A tyrosine on a helix near the start of the chain marked the site, its broad ring set among a proline, small polar side chains and nearby loops. It belonged to the target, an AbiEi antitoxin C-terminal domain-containing protein from Anaerolineae. Every structure and outcome described here was computed, and none was measured in a laboratory.

The target sequence: METSNFPTLVSQIYQSNLDLFTTKTLRDMMGENVPQATFFSMLGRLVKGKILQRLERDKYMLMGARIHDFRIANFLYEPSYVSLEAALNFHGVLSQFPYETASMTTRKPVTKIINGRTYRYVRIKTTLFWGYETIQRFLIAQPEKALLDLLYLKSKGLARIHIDELDLSKLDKVRFASYSKKFPPIKGTDIL

The starting binder, a helical miniprotein of 63 residues: DDYSRRRANRAIRRLLEAALARADATGSSGDIRELIRRLLKNPDDNDETIEAIAELFRALRRQ

This is the structural model for those sequences.
Amino acid sequence: METSNFPTLVSQIYQSNLDLFTTKTLRDMMGENVPQATFFSMLGRLVKGKILQRLERDKYMLMGARIHDFRIANFLYEPSYVSLEAALNFHGVLSQFPYETASMTTRKPVTKIINGRTYRYVRIKTTLFWGYETIQRFLIAQPEKALLDLLYLKSKGLARIHIDELDLSKLDKVRFASYSKKFPPIKGTDIL
Amino acid sequence: DDYSRRRANRAIRRLLEAALARADATGSSGDIRELIRRLLKNPDDNDETIEAIAELFRALRRQ
């Protein structure tokens, strides 16, 4: 089946300045009048032609794009922000590189393995879904919040912390104290 | 149909012209510019042409 709109779609992709695409975004670029079979044929051509790389069902990345792993983590499961050991390492609190990128979400917990990388999503209540900021186009917990998220999980038996591996001098003690008050009581916050 | 083919070929030409403009702006090698000009002379909607264009854009983005 020939599609007369494929080069137009390729043009729109490159001119969009986007690096990450959902099936919905790609369908919107083609217009609602495109039959489903034609759409899936064009999507297959985008992947075969190495314009897009498929990350998972309904999620694509521009082939050759240099995208920070945390931005991919945000894209794969929304709403979420990078936290825990990954965020602690990013902020220099934890020197050891974690093998997985862990994020907090208000949705059901899930773990995804994409291109050999592990992305873990841990549920946190909406009342605790805060203390993140936008850095380099991704959402990531401030260092104090990342540690509190981790201590909270530890208090529930869901995580372990090796205190001797943390550079606590990278934390703002006033902010940590202020943020800790917004959590239910957590054992072990006296490490500062 | 003929309208759809002409539209597709115009889209390919626009892509190649944008690639050439970027190559000129970044001082890319003459080989890259010559390849783009060769593709502009006979822009066809086929997998080989589209893959070549994609590779050109990837190379230009790295600069």
């Amino acid at each position: 089946m020939e599609t007369s709109n494929f080069p137009t779609l390729v043009s729109q992709i490159y001119q969009s300045n986007l690096d990450l695409f959902t099936t919905k975004t790609l369908r919107d670029m083609m217009g609602e009048n495109v039959p489903q079979a034609t759409f899936f044929s064009m999507l297959g051509r985008l992947v075969k032609g190495k314009i897009l790389q498929r990350l998972e069902r309904d999620k694509y990345m521009l082939m050759g794009a240099r995208i920070h792993d945390f931005r991919i983590a945000n894209f794969l499961y929304e709403p979420s922000y990078v936290s825990l050991e990954a965020a602690l390492n990013f902020h220099g609190v934890l020197s050891q590189f974690p093998y997985e990128t862990a994020s907090m979400t208000t949705r059901k917990p899930v773990t995804k393995i994409i291109n050999g990388r592990t992305y873990r999503y841990v549920r946190i209540k909406t009342t605790l879904f805060w203390g993140y900021e936008t850095i380099q186009r991704f959402l990531i917990a401030q260092p104090e919040k990342a540690l509190l998220d981790l201590l909270y999980l530890k208090s529930k038996g869901l995580a372990r912390i090796h205190i001797d591996e943390l550079d606590l001098s990278k934390l703002d003690k006033v902010r940590f104290a202020s943020y800790s008050k917004k959590f239910p009581p957590i054992k072990g916050t006296d490490i500062l | 149909d003929d309208y759809s083919r002409r539209r597709a070929n115009r889209a390919i030409r626009r892509l190649l012209e944008a690639a050439l403009a970027r190559a000129d702006a970044t001082g890319s090698s003459g080989d890259i510019r010559e390849l783009i000009r060769r593709l502009l002379k006979n822009p066809d909607d086929n997998d080989e042409t589209i893959e070549a264009i994609a590779e050109l854009f990837r190379a230009l983005r790295r600069q």

Each step swapped binder residues in the baseline, the best design up to that point. The starting binder had no reliably modelled position on the target.

The first step paired Leu15→His in the binder's first helix with Asn46→Ser in a loop, and predicted binding dropped. Neither version could be placed with confidence, so no contact explained the loss. Both swaps were discarded.

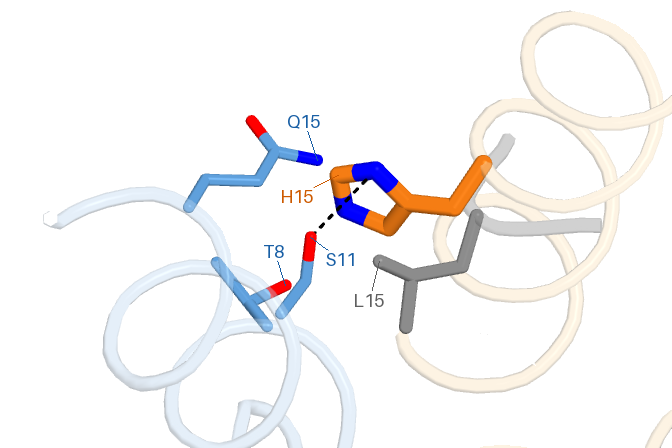
Leu15→His near target Thr8, Ser11 and Gln15, with the old binder laid onto the new pose; close-ups show old side chains in gray, new ones in orange and target residues in blue. Only one of the repeated predictions is pictured each time, with dashes for its possible hydrogen bonds; the text follows the consensus of the predictions, so the two can differ.

Asp1→Met, at the binder's tip, was expected to strengthen the complex. A pose now emerged, yet the methionine made no lasting contact with the target, leaving the benefit unexplained. This variant became the baseline.

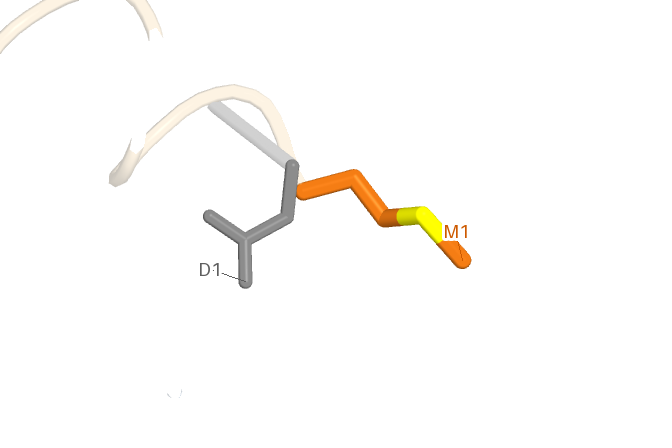
Asp1→Met, with the old binder laid onto the new pose and no target residue close enough to draw.

With Ala54→Asp and Phe57→Met in the third helix, the binder was predicted to bind far worse. Ala54 had grazed the target's Tyr14, Gly49, Lys50 and Ile51, while Phe57 had rested against Tyr14. The variant had no dependable pose. A charge beside nonpolar groups and the loss of ring-to-ring contact were both plausible causes, and neither swap was kept.

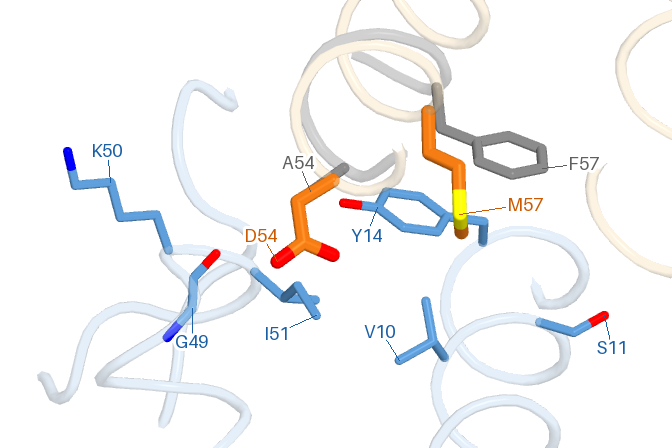
Ala54→Asp and Phe57→Met, laid onto the earlier pose, near target Val10, Ser11, Tyr14, Lys50 and Ile51.

The binder with Leu35→Ala and Phe57→Tyr was expected to bind more avidly than the baseline. Position 35, in the second helix, stayed clear of the target, and the new tyrosine lay against target Tyr14 as the phenylalanine had. The contacts did not show which swap helped. Both were carried forward.

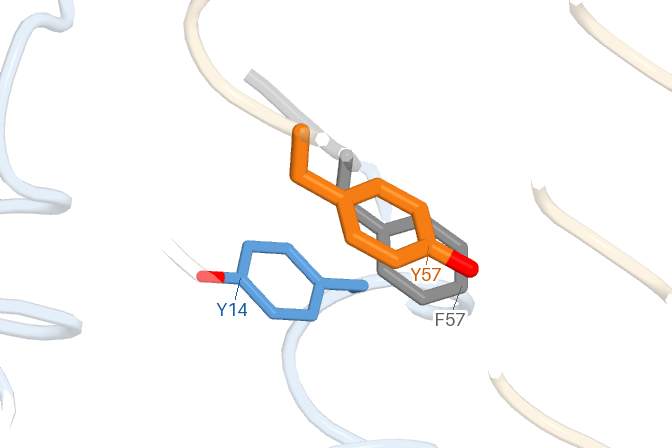
Phe57→Tyr beside target Tyr14.

Given Glu51→Arg in the third helix, the variant fell short of the baseline in predicted binding. The glutamate had leaned on target Lys50 and formed a salt bridge with it. Arginine found a hydrogen bond to the backbone of target Lys48 but put a positive charge near Lys50, and binder Asp47 lost its salt bridge to Lys48. Trading attraction for repulsion probably accounted for the decline, and glutamate stayed.

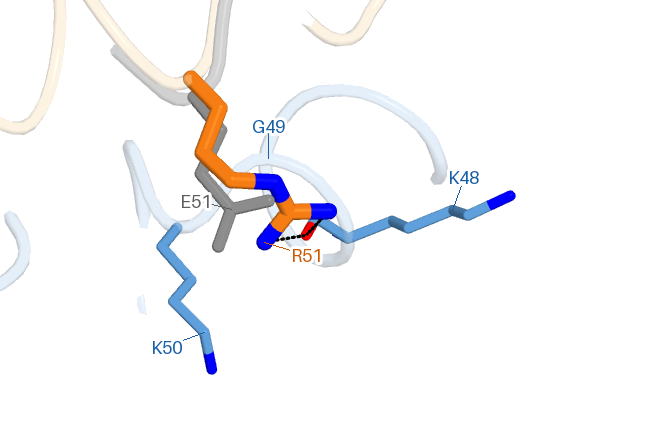
Glu51→Arg beside target Lys48, Gly49 and Lys50.

Predicted binding rose with Ile53→Leu and Ala54→Val, neighbours in the third helix. Leu53 reached target Pro7, which the isoleucine had not, and Val54 touched both Tyr14 and Ile51 of the target, where alanine had packed only against Ile51.

The pose shifted as well. Binder Leu15 and Ile50 met Pro7, and Tyr57 gained a hydrogen bond to target Ser11. In exchange, binder Ala11 left Pro7, Leu15 left target Val10, and Asp47 lost a salt bridge to target Arg45. Fuller coverage of the nonpolar surface likely outweighed those losses, and the pair entered the baseline.

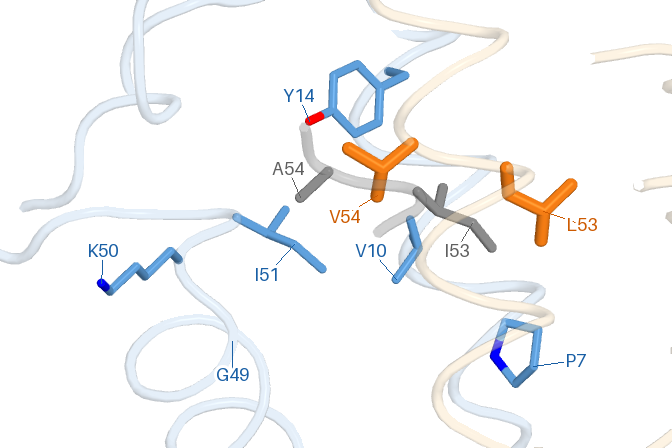
Ile53→Leu and Ala54→Val among target Pro7, Val10, Tyr14, Lys50 and Ile51.

Glu34→Arg was expected to leave the complex about as strong as before. Neither side chain at this second-helix position engaged the target, which probably explained why reversing the charge mattered so little. The baseline stood.

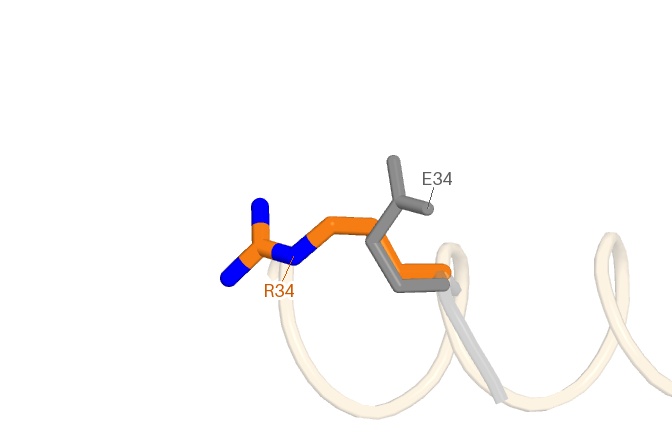
Glu34→Arg, with no target residue close enough to draw.

The variant carrying Ala11→Val and Val54→Ala was predicted to bind worse. In the first helix, Val11 pressed against target Glu2, where alanine had only brushed Glu2 and Asn5. Ala54 retained target Tyr14 but no longer packed against Ile51. That shortened reach was a reasonable explanation, although Val11 could have contributed. Both swaps were set aside.

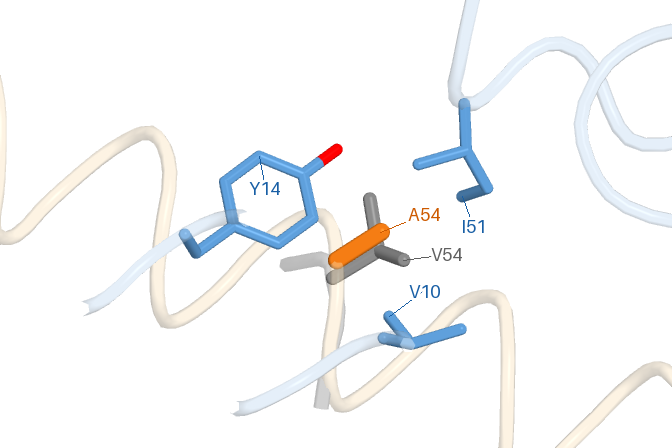
Val54→Ala near target Val10, Tyr14 and Ile51.

With Val54→Met, the binder was expected to bind less avidly than the baseline. Methionine still touched target Tyr14 and Ile51, and hydrogen bonds appeared from binder Arg22 to target Gln15 and from binder Arg61 to the Tyr14 backbone. However, binder Tyr57 lost its bond to target Ser11. The longer, more flexible side chain may have disturbed a fit that suited compact valine, which was retained.

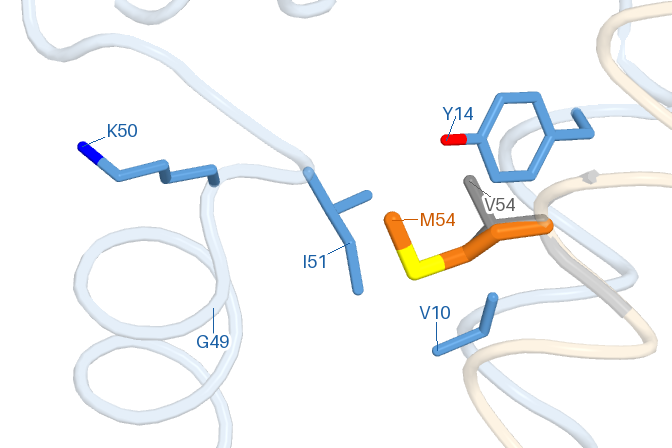
Val54→Met near target Val10, Tyr14, Lys50 and Ile51.

Given Asp24→Arg in the first helix, the variant surpassed the baseline in predicted binding. Neither residue held a contact with the target, but the interface changed elsewhere. Binder Leu40 settled against target Pro7 and Ser11, and Pro43 against Pro7, while Ile12 left Pro7 and Leu15 left both. The benefit seemed indirect, with the second helix and following loop taking over from the first helix. Arg24 was kept.

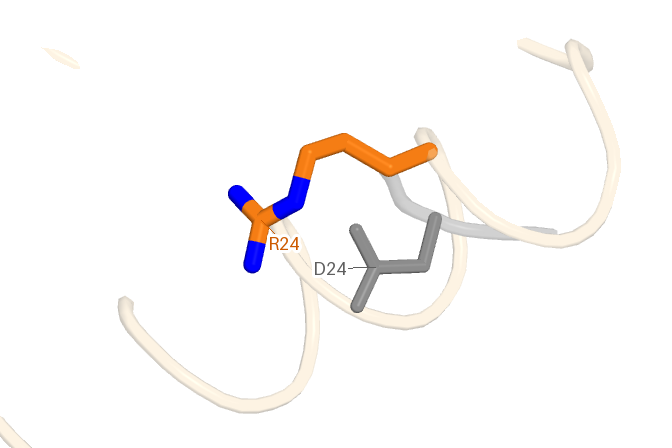
Asp24→Arg, with the old binder laid onto the new pose and no target residue close enough to draw.

Predicted binding dropped steeply with Leu53→Gln and Tyr57→Phe. Leu53 had covered target Pro7, and Tyr57 had lain across Ser11, Tyr14 and Gln15, hydrogen bonding to the serine and glutamine. The variant could not be placed reliably. It had both lost a hydroxyl and put a polar amide where leucine had met the proline ring, and this step could not separate the two effects. The baseline was unchanged.

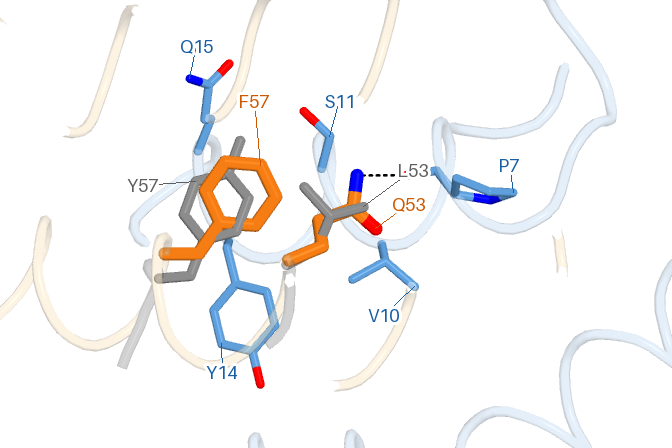
Leu53→Gln and Tyr57→Phe near target Pro7, Val10, Ser11, Tyr14 and Gln15.

Together, Asp2→Thr, Leu40→Met and Glu51→His were expected to strengthen the complex. Met40, in the second helix, preserved leucine's contacts with target Pro7 and Ser11 and extended to Thr8. Positions 2 and 51 had no stable contact before or after, Glu51 having already lost its salt bridge. Methionine's reach offered a possible explanation, but no swap was tested alone. All three were adopted.

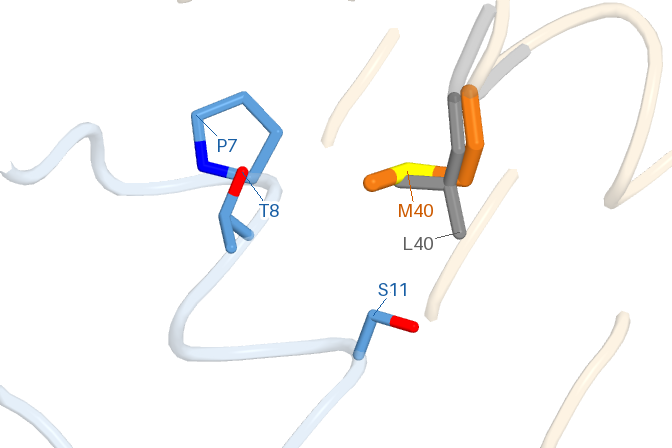
Leu40→Met against target Pro7, Thr8 and Ser11.

The variant with Met40→Phe and Tyr57→Trp was predicted to bind far worse. Met40 had followed the target helix along Pro7, Thr8 and Ser11, and Tyr57 had continued along Ser11, Tyr14 and Gln15. With bulkier, rigid rings at both positions, no convincing pose remained. Crowding at either could have been responsible, and both swaps were rejected.

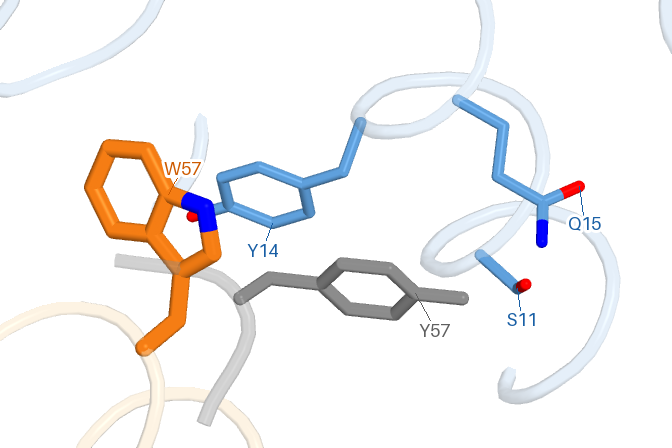
Tyr57→Trp, laid onto the earlier pose, beside target Ser11, Tyr14 and Gln15.

The binder with Leu16→Val and Tyr57→Phe was expected to bind about as avidly as the baseline. Position 16, in the first helix, remained off the interface. Phe57 gave up both hydrogen bonds but still lay against target Ser11, Tyr14 and Gln15. This suggested that the ring mattered more than its hydroxyl, and that Gln53 was the likelier cause of the earlier collapse. The baseline kept Leu16 and Tyr57.

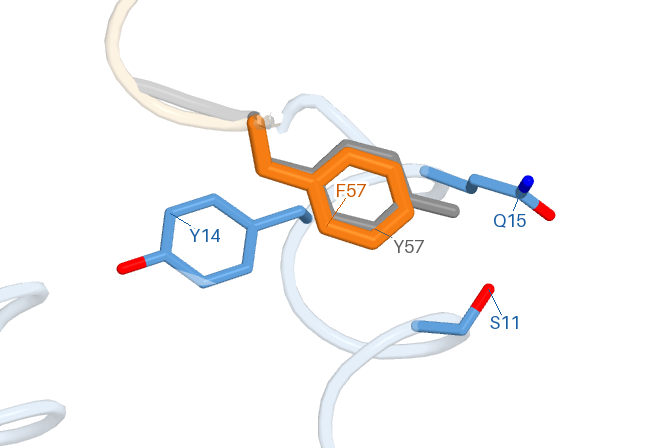
Tyr57→Phe beside target Ser11, Tyr14 and Gln15.

Given Pro43→Tyr and Tyr57→Asp, the variant fell far short of the baseline in predicted binding. The loop proline had rested on target Pro7, and Tyr57 had spanned Ser11, Tyr14 and Gln15. The pose became uncertain. A short, charged aspartate could hardly replace the ring's broad surface, although losing proline may also have loosened the loop. Neither swap was retained.

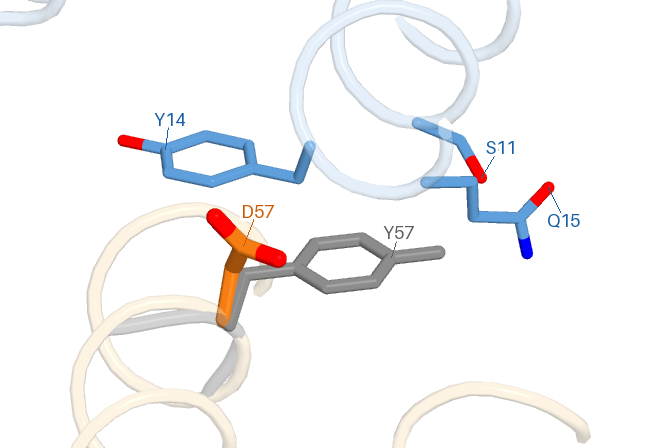
Tyr57→Asp, laid onto the earlier pose, beside target Ser11, Tyr14 and Gln15.

Predicted binding dropped sharply with Arg58→Ile alone. From the third helix, arginine had hydrogen bonded to the backbone of target Lys50. Isoleucine's side chain could offer no such bond, and the binder lost its well-defined placement. The arginine appeared to serve as an anchor, and it stayed.

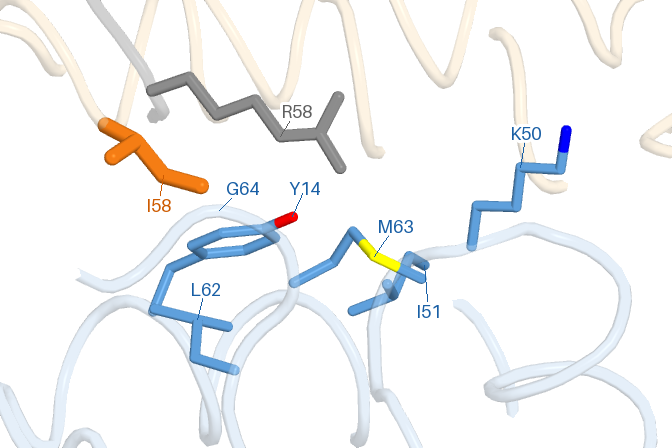
Arg58→Ile near target Tyr14, Lys50, Ile51, Leu62 and Met63.

Arg58→Glu was expected to weaken the complex greatly. Glutamate lost the bond to target Lys50 and only skimmed Tyr14 and Met63. A backbone carbonyl needs a hydrogen bond donor, so polarity alone seemed insufficient here. Arginine was again retained.

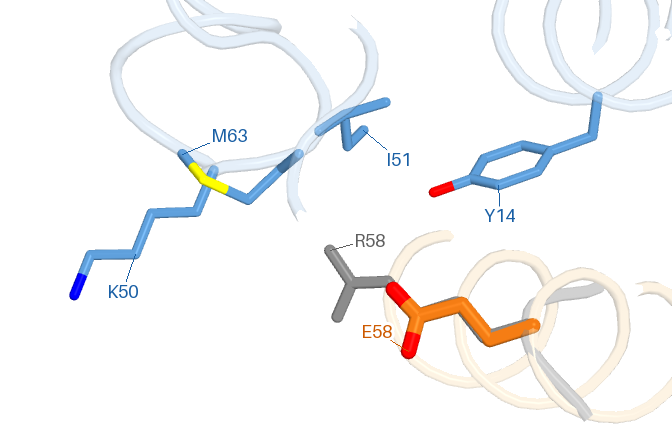
Arg58→Glu near target Tyr14, Lys50, Ile51 and Met63.

The best design overall was the baseline established by Asp2→Thr, Leu40→Met and Glu51→His. It also carried Asp1→Met, Asp24→Arg, Leu35→Ala, Ile53→Leu, Ala54→Val and Phe57→Tyr. It was predicted to bind far better than the starting binder, through a confidently modelled interface.

The final sequence: MTYSRRRANRAIRRLLEAALARARATGSSGDIREAIRRLMKNPDDNDETIHALVELYRALRRQ

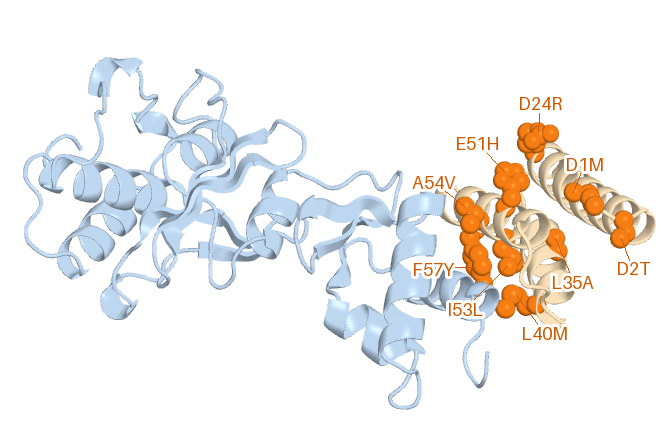
The final complex, with the target in pale blue, the binder in pale orange and side chains that differ from the start as orange spheres.

The predictions favored a binder that covered the target's helix from Pro7 to Tyr14 with closely fitted, mostly nonpolar side chains. Binder Met40, Pro43, Ile50 and Leu53 surrounded Pro7, with Ile50 also reaching target Phe6. Position 54 did best with compact valine against target Tyr14 and Ile51, and position 57 with a tyrosine or phenylalanine ring against Ser11, Tyr14 and Gln15.

Around this core, the predictions strongly favored Arg58 as a donor to the target's Lys50 backbone. Two salt bridges, never tested by a swap, completed the edges: binder Asp45 paired with target Arg45, and binder Arg61 with target Asp19 while lying against Tyr14 and Leu62.

The clearest things to avoid were isoleucine or glutamate at 58, methionine at 54, and a positive side chain close to target Lys50. Polar or charged residues at 53 and 54, oversized rings at 40 and 57, and loss of the ring at 57 were also disfavored, though only in combination with other swaps.